A tyrosine, with a broad ring to pack against and a hydroxyl to hydrogen-bond with, sits on a helix in the site we are examining. It belongs to our target, the transcription antitermination protein NusB from Entomoplasmataceae.

The target sequence: MSEFKINLTDRRRILVQLFYRYALTNSDISVIKQDLLDETQEKLDIPTFEIANKVADQIFEIIDVIVPVLSIKWQWERIPAYVQSALIIGTYEIKNTDTPKPVTINEILKLIKFAMPDYEYKYVNAVLDKMEKPNG

The starting design, a 64-residue minibinder that meets the target with two helices: NERRERLKEAYASFSKPMMRPLRRAYRGADGSEEARRLYQALVAFQEAAKQLYEALLEEIDEEE

This is the structural model for those sequences.
Amino acid sequence: MSEFKINLTDRRRILVQLFYRYALTNSDISVIKQDLLDETQEKLDIPTFEIANKVADQIFEIIDVIVPVLSIKWQWERIPAYVQSALIIGTYEIKNTDTPKPVTINEILKLIKFAMPDYEYKYVNAVLDKMEKPNG
Amino acid sequence: NERRERLKEAYASFSKPMMRPLRRAYRGADGSEEARRLYQALVAFQEAAKQLYEALLEEIDEEE
Repeated sequence: MSEFKINLTDRRRILVQLFYRYALTNSDISVIKQDLLDETQEKLDIPTFEIANKVADQIFEIIDVIVPVLSIKWQWERIPAYVQSALIIGTYEIKNTDTPKPVTINEILKLIKFAMPDYEYKYVNAVLDKMEKPNG
Repeated sequence: NERRERLKEAYASFSKPMMRPLRRAYRGADGSEEARRLYQALVAFQEAAKQLYEALLEEIDEEE
């Protein structure tokens, strides 16, 4: 394993891009796990690899957290795949790390603004703002 | 359904190879407007293709 370290900004981008493939194809999560093993994606440091596996293991649970907070107009299936991936990674980070929620939201919005400059960012902010960090 | 499976295979054959150009375009986006526009175009194209794919699947499902 490489000893280089990926900063948090790059880690978010890498994770969003990895799970964008899943969101685009509705593929079995085994495709994502195979990509990690085959290194067909960008090279990962150990912490990023571990997070990718944790997200993959919990992906349906994460989506189950997101879906109930969507408005009736914004069904999960109608959300662009890039935004789906960004919501998955953003939700995981809020619920499972010490990063302050506003920091996570801002960084996720920056990725979406870069990739999809005409997208309605206020909706993403509203969804992620409803996510709760764990007690304790 | 054979029609459904052929459409899935066609879409997978289309979408899977595009991930490498997408990653390369992002790495270039730091320094050039052309790379940034390529990245945005690749994302927009992938999203449109997914919408078309899902619409075609729905059409097949409704015919049955």

All the structures and binding outcomes we discuss are computed, and none is measured. Each round makes one or more substitutions in the parent sequence, meaning the best design so far.

## Round 1: Tyr11Lys and Val43Thr

What's the binding verdict on Tyr11Lys together with Val43Thr? Unfavorable: predicted binding is far weaker, and we keep the starting design.

In the parent sequence, Tyr11 on the first helix lies against the target's Leu24 and Thr25 and hydrogen-bonds to the Leu24 backbone. Val43, on the second helix, touches the target's Met116. The variant cannot be placed reliably on the target. Both substitutions bring more polar groups to nonpolar contacts, which may be the trouble, but we cannot divide the blame.

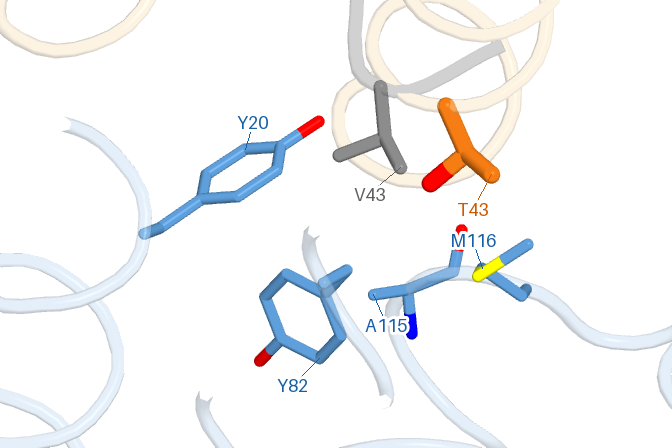
Val43Thr overlaid on the parent's pose, with the old side chain gray, the new one orange, and the target's Tyr20, Tyr82, Ala115 and Met116 blue. Only one of the repeated predictions is pictured each time, with dashes for its possible hydrogen bonds; a bond that most other predictions lack is treated as absent in the text.

## Round 2: Glu54Pro

Can Glu54Pro be regarded as beneficial for engaging the target? No, it is predicted to be detrimental, and we set it aside.

Glu54, on the binder's second helix, only grazes the target's Asn26 and Glu77, yet with proline no dependable bound arrangement emerges. Proline lacks the amide hydrogen that a helix uses to hold itself together, so the cost probably comes through the binder's own shape.

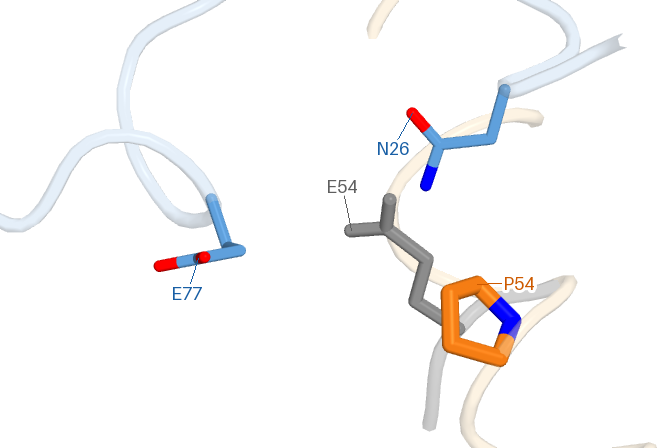
Glu54Pro, shown with the target's Asn26 and Glu77.

## Round 3: Leu22Met and Ala29Ser

Does a variant with Leu22Met and Ala29Ser bind less or more avidly than the parent sequence? More avidly, by prediction, and both substitutions are carried forward.

These first-helix positions keep their partners: residue 22 rests on the target's Tyr20, and residue 29 on its Phe114. The binder's Gln46 now reaches Tyr20 as well. Flexible, unbranched methionine may settle against the ring better than leucine does, but the serine arrives with it, so the credit belongs to the pair.

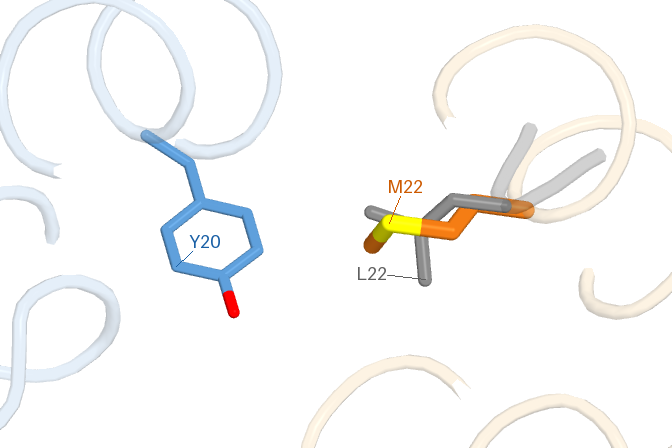
Leu22Met beside the target's Tyr20.

## Round 4: Glu47Asp

What's the verdict on Glu47Asp? Unfavorable: modelled binding is much weaker, and the parent sequence stands.

From the binder's second helix, Glu47 hydrogen-bonds to the target's Tyr20 and to the backbone of Ala81 and Tyr82, while leaning on Pro80 and Ala81. The aspartate variant finds no convincing position. Aspartate keeps the charge but is one methylene shorter, which suggests that the carboxylate needs glutamate's full reach to meet these partners.

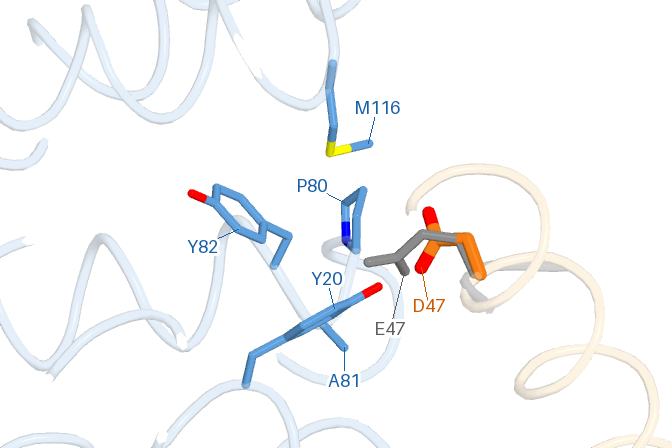
Glu47Asp overlaid on the parent's pose, with the target's Tyr20, Pro80, Ala81, Tyr82 and Met116.

## Round 5: Val43Ile

Can we count Val43Ile as a benefit? Yes, it is predicted to improve binding, and it joins the parent sequence.

Valine at this second-helix position touches the target's Ala115 and Met116. Isoleucine keeps Met116 and extends to the target's Tyr20 and Tyr82. Elsewhere, the binder's Arg23 gives up contact with the target's Glu42 and gains a hydrogen bond to Gln41. The likely explanation is that the extra carbon fills nonpolar space beside the aromatic rings.

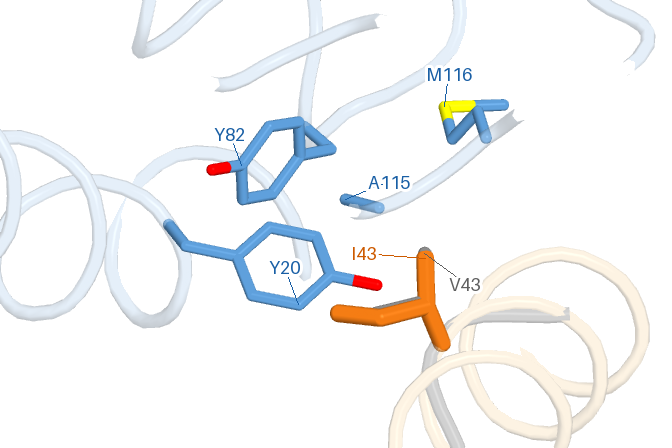
Val43Ile among the target's Tyr20, Tyr82, Ala115 and Met116.

## Round 6: Ser15Val

May I ask whether the Ser15Val variant binds less or more avidly than the parent sequence? More avidly, in the computed comparison, so we keep the valine.

Ser15, on the binder's first helix, scarcely reaches the target's Thr25. Valine sits against both Leu24 and Thr25. Its methyl groups plausibly suit the leucine side chain and the threonine methyl better than a small, polar serine does.

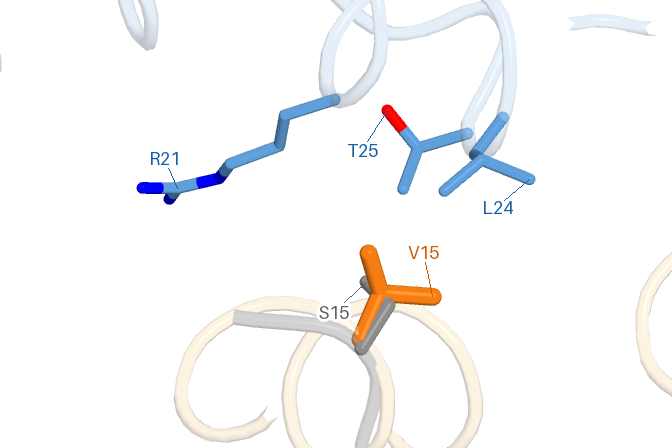
Ser15Val with the target's Arg21, Leu24 and Thr25.

## Round 7: Arg36Leu

What verdict would you give Arg36Leu? The prediction is unfavorable, with far weaker binding, so arginine stays.

Arg36, on the binder's second helix, lies against the target's Phe114. With leucine, the binder's placement becomes too uncertain to read contacts from. Arginine can offer an aromatic ring a long side chain with a flat, positively charged end, so being hydrophobic may not be enough here.

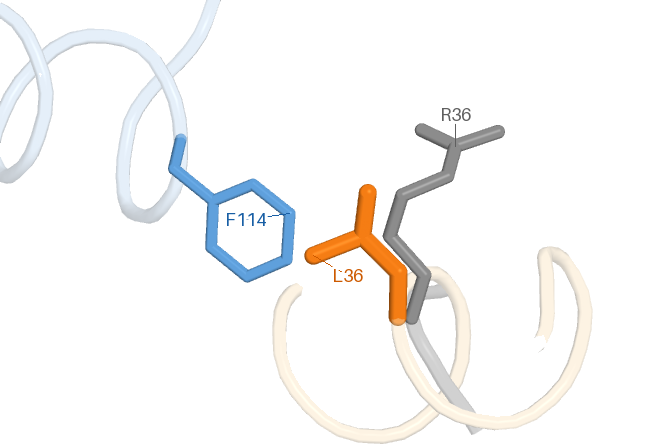
Arg36Leu overlaid on the parent's pose, beside the target's Phe114.

## Round 8: Lys16Asp and Ala44Pro

Is Lys16Asp combined with Ala44Pro beneficial for engaging the target? No, it is predicted to be severely detrimental, and neither substitution is kept.

Lys16, on the binder's first helix, touches the target's Arg21 despite their like charges, and aspartate turns that encounter into a salt bridge. The binder's Arg23 and Arg27 also pick up the target's Glu42, by packing and by a salt bridge respectively. Position 44 makes no lasting contact before or after, but the nearby Glu47 loses its hydrogen bonds to the target's Tyr20 and the Tyr82 backbone. Proline may distort the second helix enough to outweigh the new charge pairs, although neither substitution is tested alone.

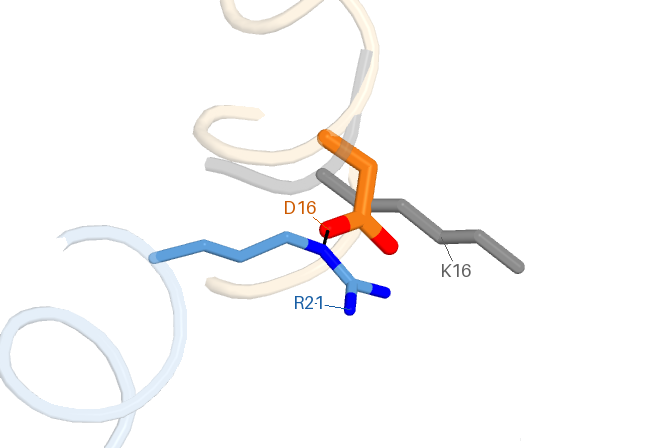
Lys16Asp beside the target's Arg21.

## Round 9: Gln40Arg

Would you expect Gln40Arg to bind less or more avidly than the parent sequence? It is predicted to bind about equally, and we retain glutamine.

Either side chain, from the binder's second helix, hydrogen-bonds to the backbone of the target's Phe114 and rests on Pro117. Both are long and can donate to a backbone carbonyl, which probably makes them interchangeable here.

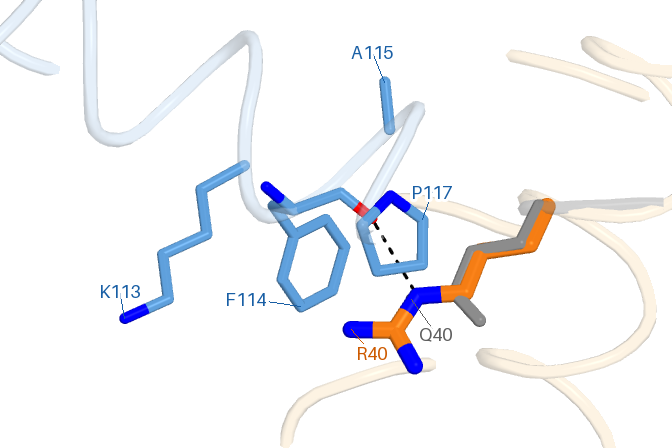
Gln40Arg with the target's Lys113, Phe114, Ala115 and Pro117.

## Round 10: Met22Asn and Gln46Asn

What's the binding verdict on Met22Asn plus Gln46Asn? Unfavorable: computed binding falls sharply, and the parent sequence is unchanged.

The binder's Met22 lies against the target's Gln17 and Tyr20, whereas Asn22 holds on to nothing consistently. Along the same helix, Tyr11 loses the target's Leu24 and Thr25, and Val15 loses Thr25. On the second helix, Asn46 preserves glutamine's contact with Leu24 and adds a hydrogen bond to Tyr20. The losses cast suspicion on position 22, but this round alone cannot settle the matter.

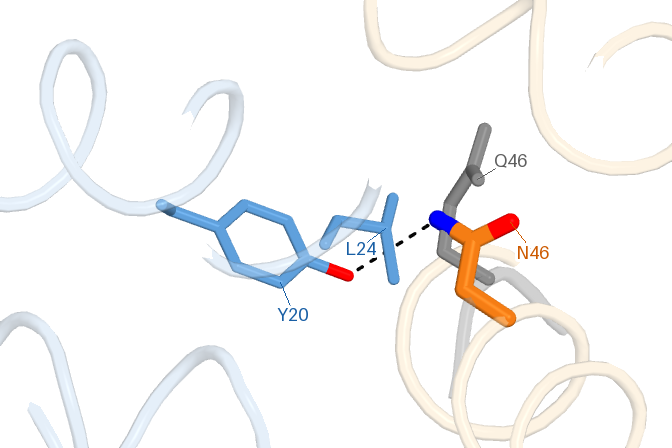
Gln46Asn with the target's Tyr20 and Leu24.

## Round 11: Arg36Pro

Can Arg36Pro be regarded as beneficial? No, it is detrimental to predicted binding, and we leave it behind.

Proline still touches the target's Phe114, as arginine does, so the contacts do not explain the decline. The missing positive charge or proline's constraint on the helix backbone could contribute.

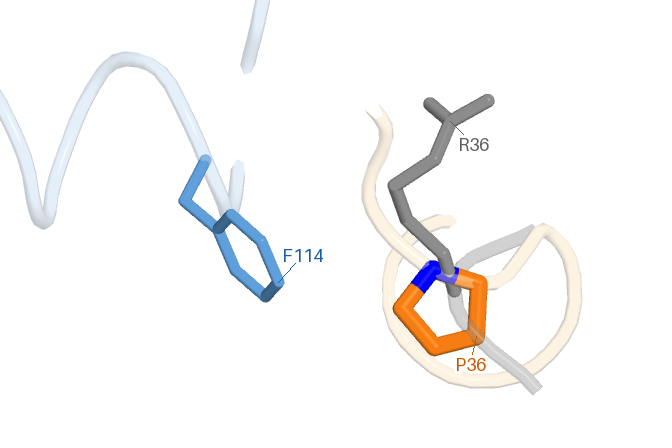
Arg36Pro beside the target's Phe114.

## Round 12: Arg36Glu

Does Arg36Glu bind less or more avidly than the parent sequence? Far less avidly, by prediction, and again we keep arginine.

In place of a defined complex with Arg36 on the target's Phe114, we get no trustworthy arrangement. A carboxylate is a poor partner for an aromatic face, but charge reversal cannot be the whole story, since neutral leucine also fares badly. The position seems to favor arginine's combination of length, shape and charge. Why proline costs less than the others remains unexplained.

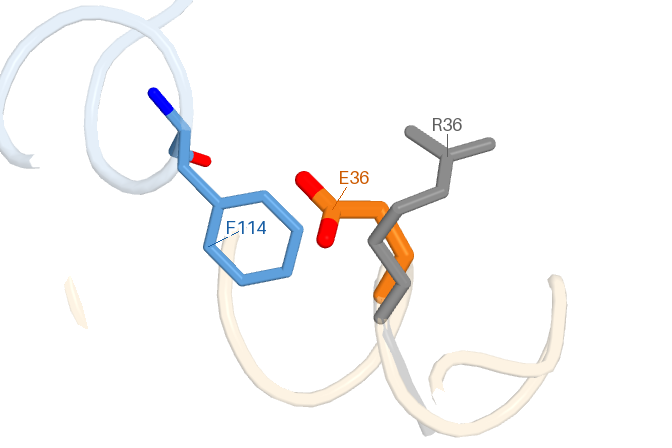
Arg36Glu overlaid on the parent's pose, with the target's Phe114.

## Round 13: Tyr26Leu and Glu54Met

Where does the verdict fall on Tyr26Leu with Glu54Met? Indifferent: predicted binding shows no real change, and neither is adopted.

On the binder's first helix, Leu26 touches the target's Arg13 and Phe114 just as tyrosine does. On the second, Glu54 only brushes the target's Glu77, and methionine finds no regular partner. The binder's Asp30 gains a salt bridge to the target's Arg13, and its Lys50 gains a hydrogen bond to the backbone of the target's Ala23. Meanwhile, the target's Gln17 and Ala81 slip away from Met22 and Lys50, respectively. These shifts may roughly cancel.

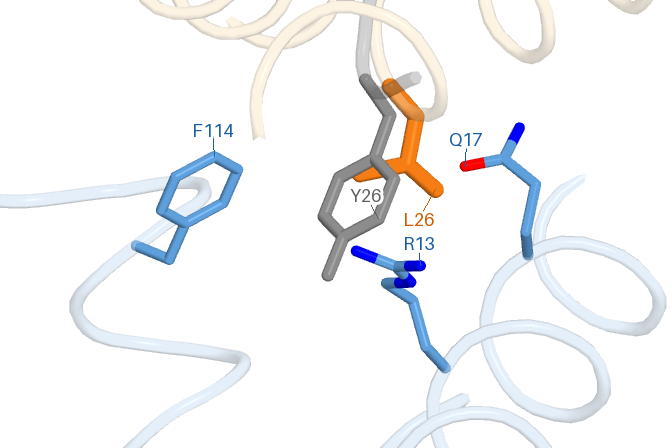
Tyr26Leu with the target's Arg13, Gln17 and Phe114.

## Round 14: Met22Asn and Gln40Arg

Does pairing Met22Asn with Gln40Arg benefit engagement of the target? No, the modelled effect is strongly detrimental, and the pair is dropped.

The binder's Arg40 maintains glutamine's contacts with the target's Phe114 and Pro117. Asn22 again lets go of the target's Gln17 and Tyr20, and the binder's Tyr11 and Val15 suffer the same losses as before, although its Tyr26 picks up Gln17. Because Gln40Arg alone makes little difference, Met22Asn is the likely cause. A short, polar side chain may fail to keep the first helix seated.

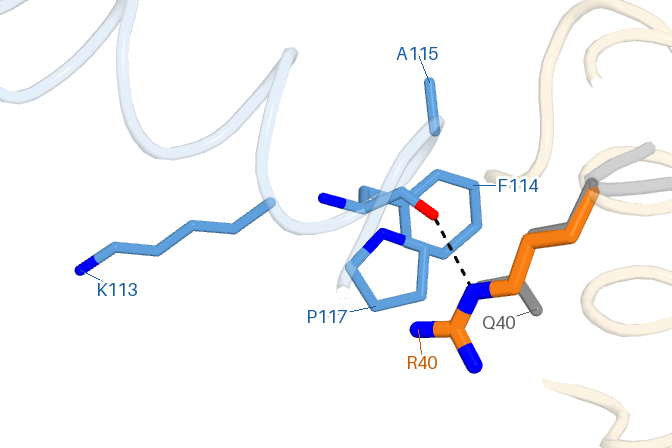
Gln40Arg near the target's Lys113, Phe114, Ala115 and Pro117.

## Round 15: Glu47Asp revisited

With Ile43 and Val15 now in the binder, does Glu47Asp bind less or more avidly than the parent sequence? Much less avidly, the prediction says, so glutamate remains.

The parent's Glu47 still links the target's Tyr20 to the backbone of Ala81 and Tyr82, and the aspartate variant once more has no well-defined place on the target. Better packing elsewhere apparently cannot make up for the shorter reach.

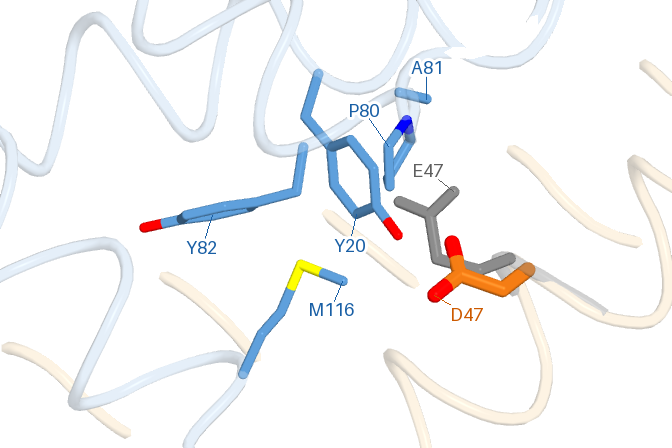
Glu47Asp superimposed on the parent's pose, among the target's Tyr20, Pro80, Ala81, Tyr82 and Met116.

## Round 16: Gln46Asn

What's the binding verdict on Gln46Asn by itself? Indifferent: computed binding is about the same, and glutamine stays.

The shorter amide keeps its contact with the target's Leu24 and also touches Tyr20, to no evident advantage. This strengthens the inference that Met22Asn is responsible for the loss in round 10.

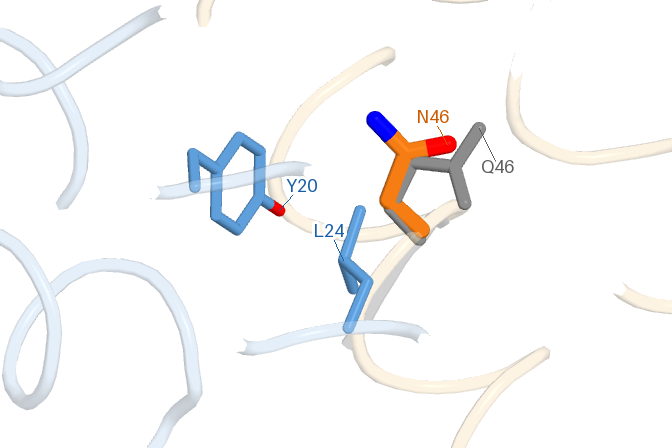
Gln46Asn beside the target's Tyr20 and Leu24.

## What this target asks of a binder

The best design overall carries Ser15Val, Leu22Met, Ala29Ser and Val43Ile. It is predicted to bind far better than the starting design, with a confidently modelled interface.

Its sequence: NERRERLKEAYASFVKPMMRPMRRAYRGSDGSEEARRLYQALIAFQEAAKQLYEALLEEIDEEE

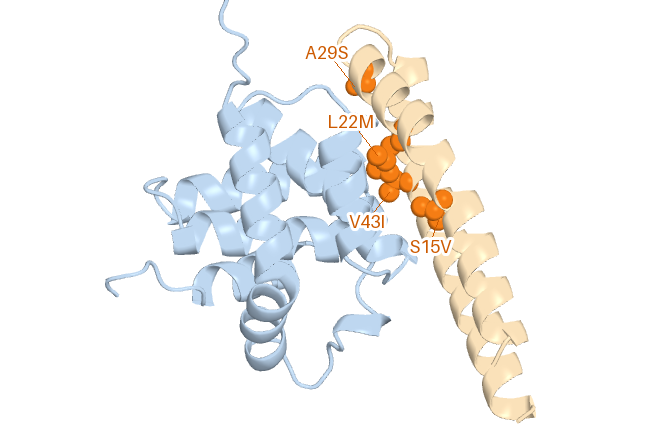
The whole final complex, with the target pale blue, the binder pale orange, and the side chains that differ from the start as orange spheres.

The predictions favor a binder that surrounds the target's Tyr20, with methionine at position 22, isoleucine at 43, and a glutamate at 47 that also reaches the backbone of the target's Ala81 and Tyr82. On one flank, they favor nonpolar packing on the target's Leu24 and Thr25, supplied by the binder's Val15 alongside Tyr11. On the other, they favor arginine at 36 against the target's Phe114, which the binder's Tyr26, Ser29 and untested Tyr39 also touch.

There is predicted latitude for glutamine or arginine at binder position 40, for either amide at 46, and for leucine at 26 together with methionine at 54. The predictions argue against shortening Glu47, putting a small polar residue at 22, replacing Arg36, making 11 and 43 more polar together, or introducing proline into the second helix.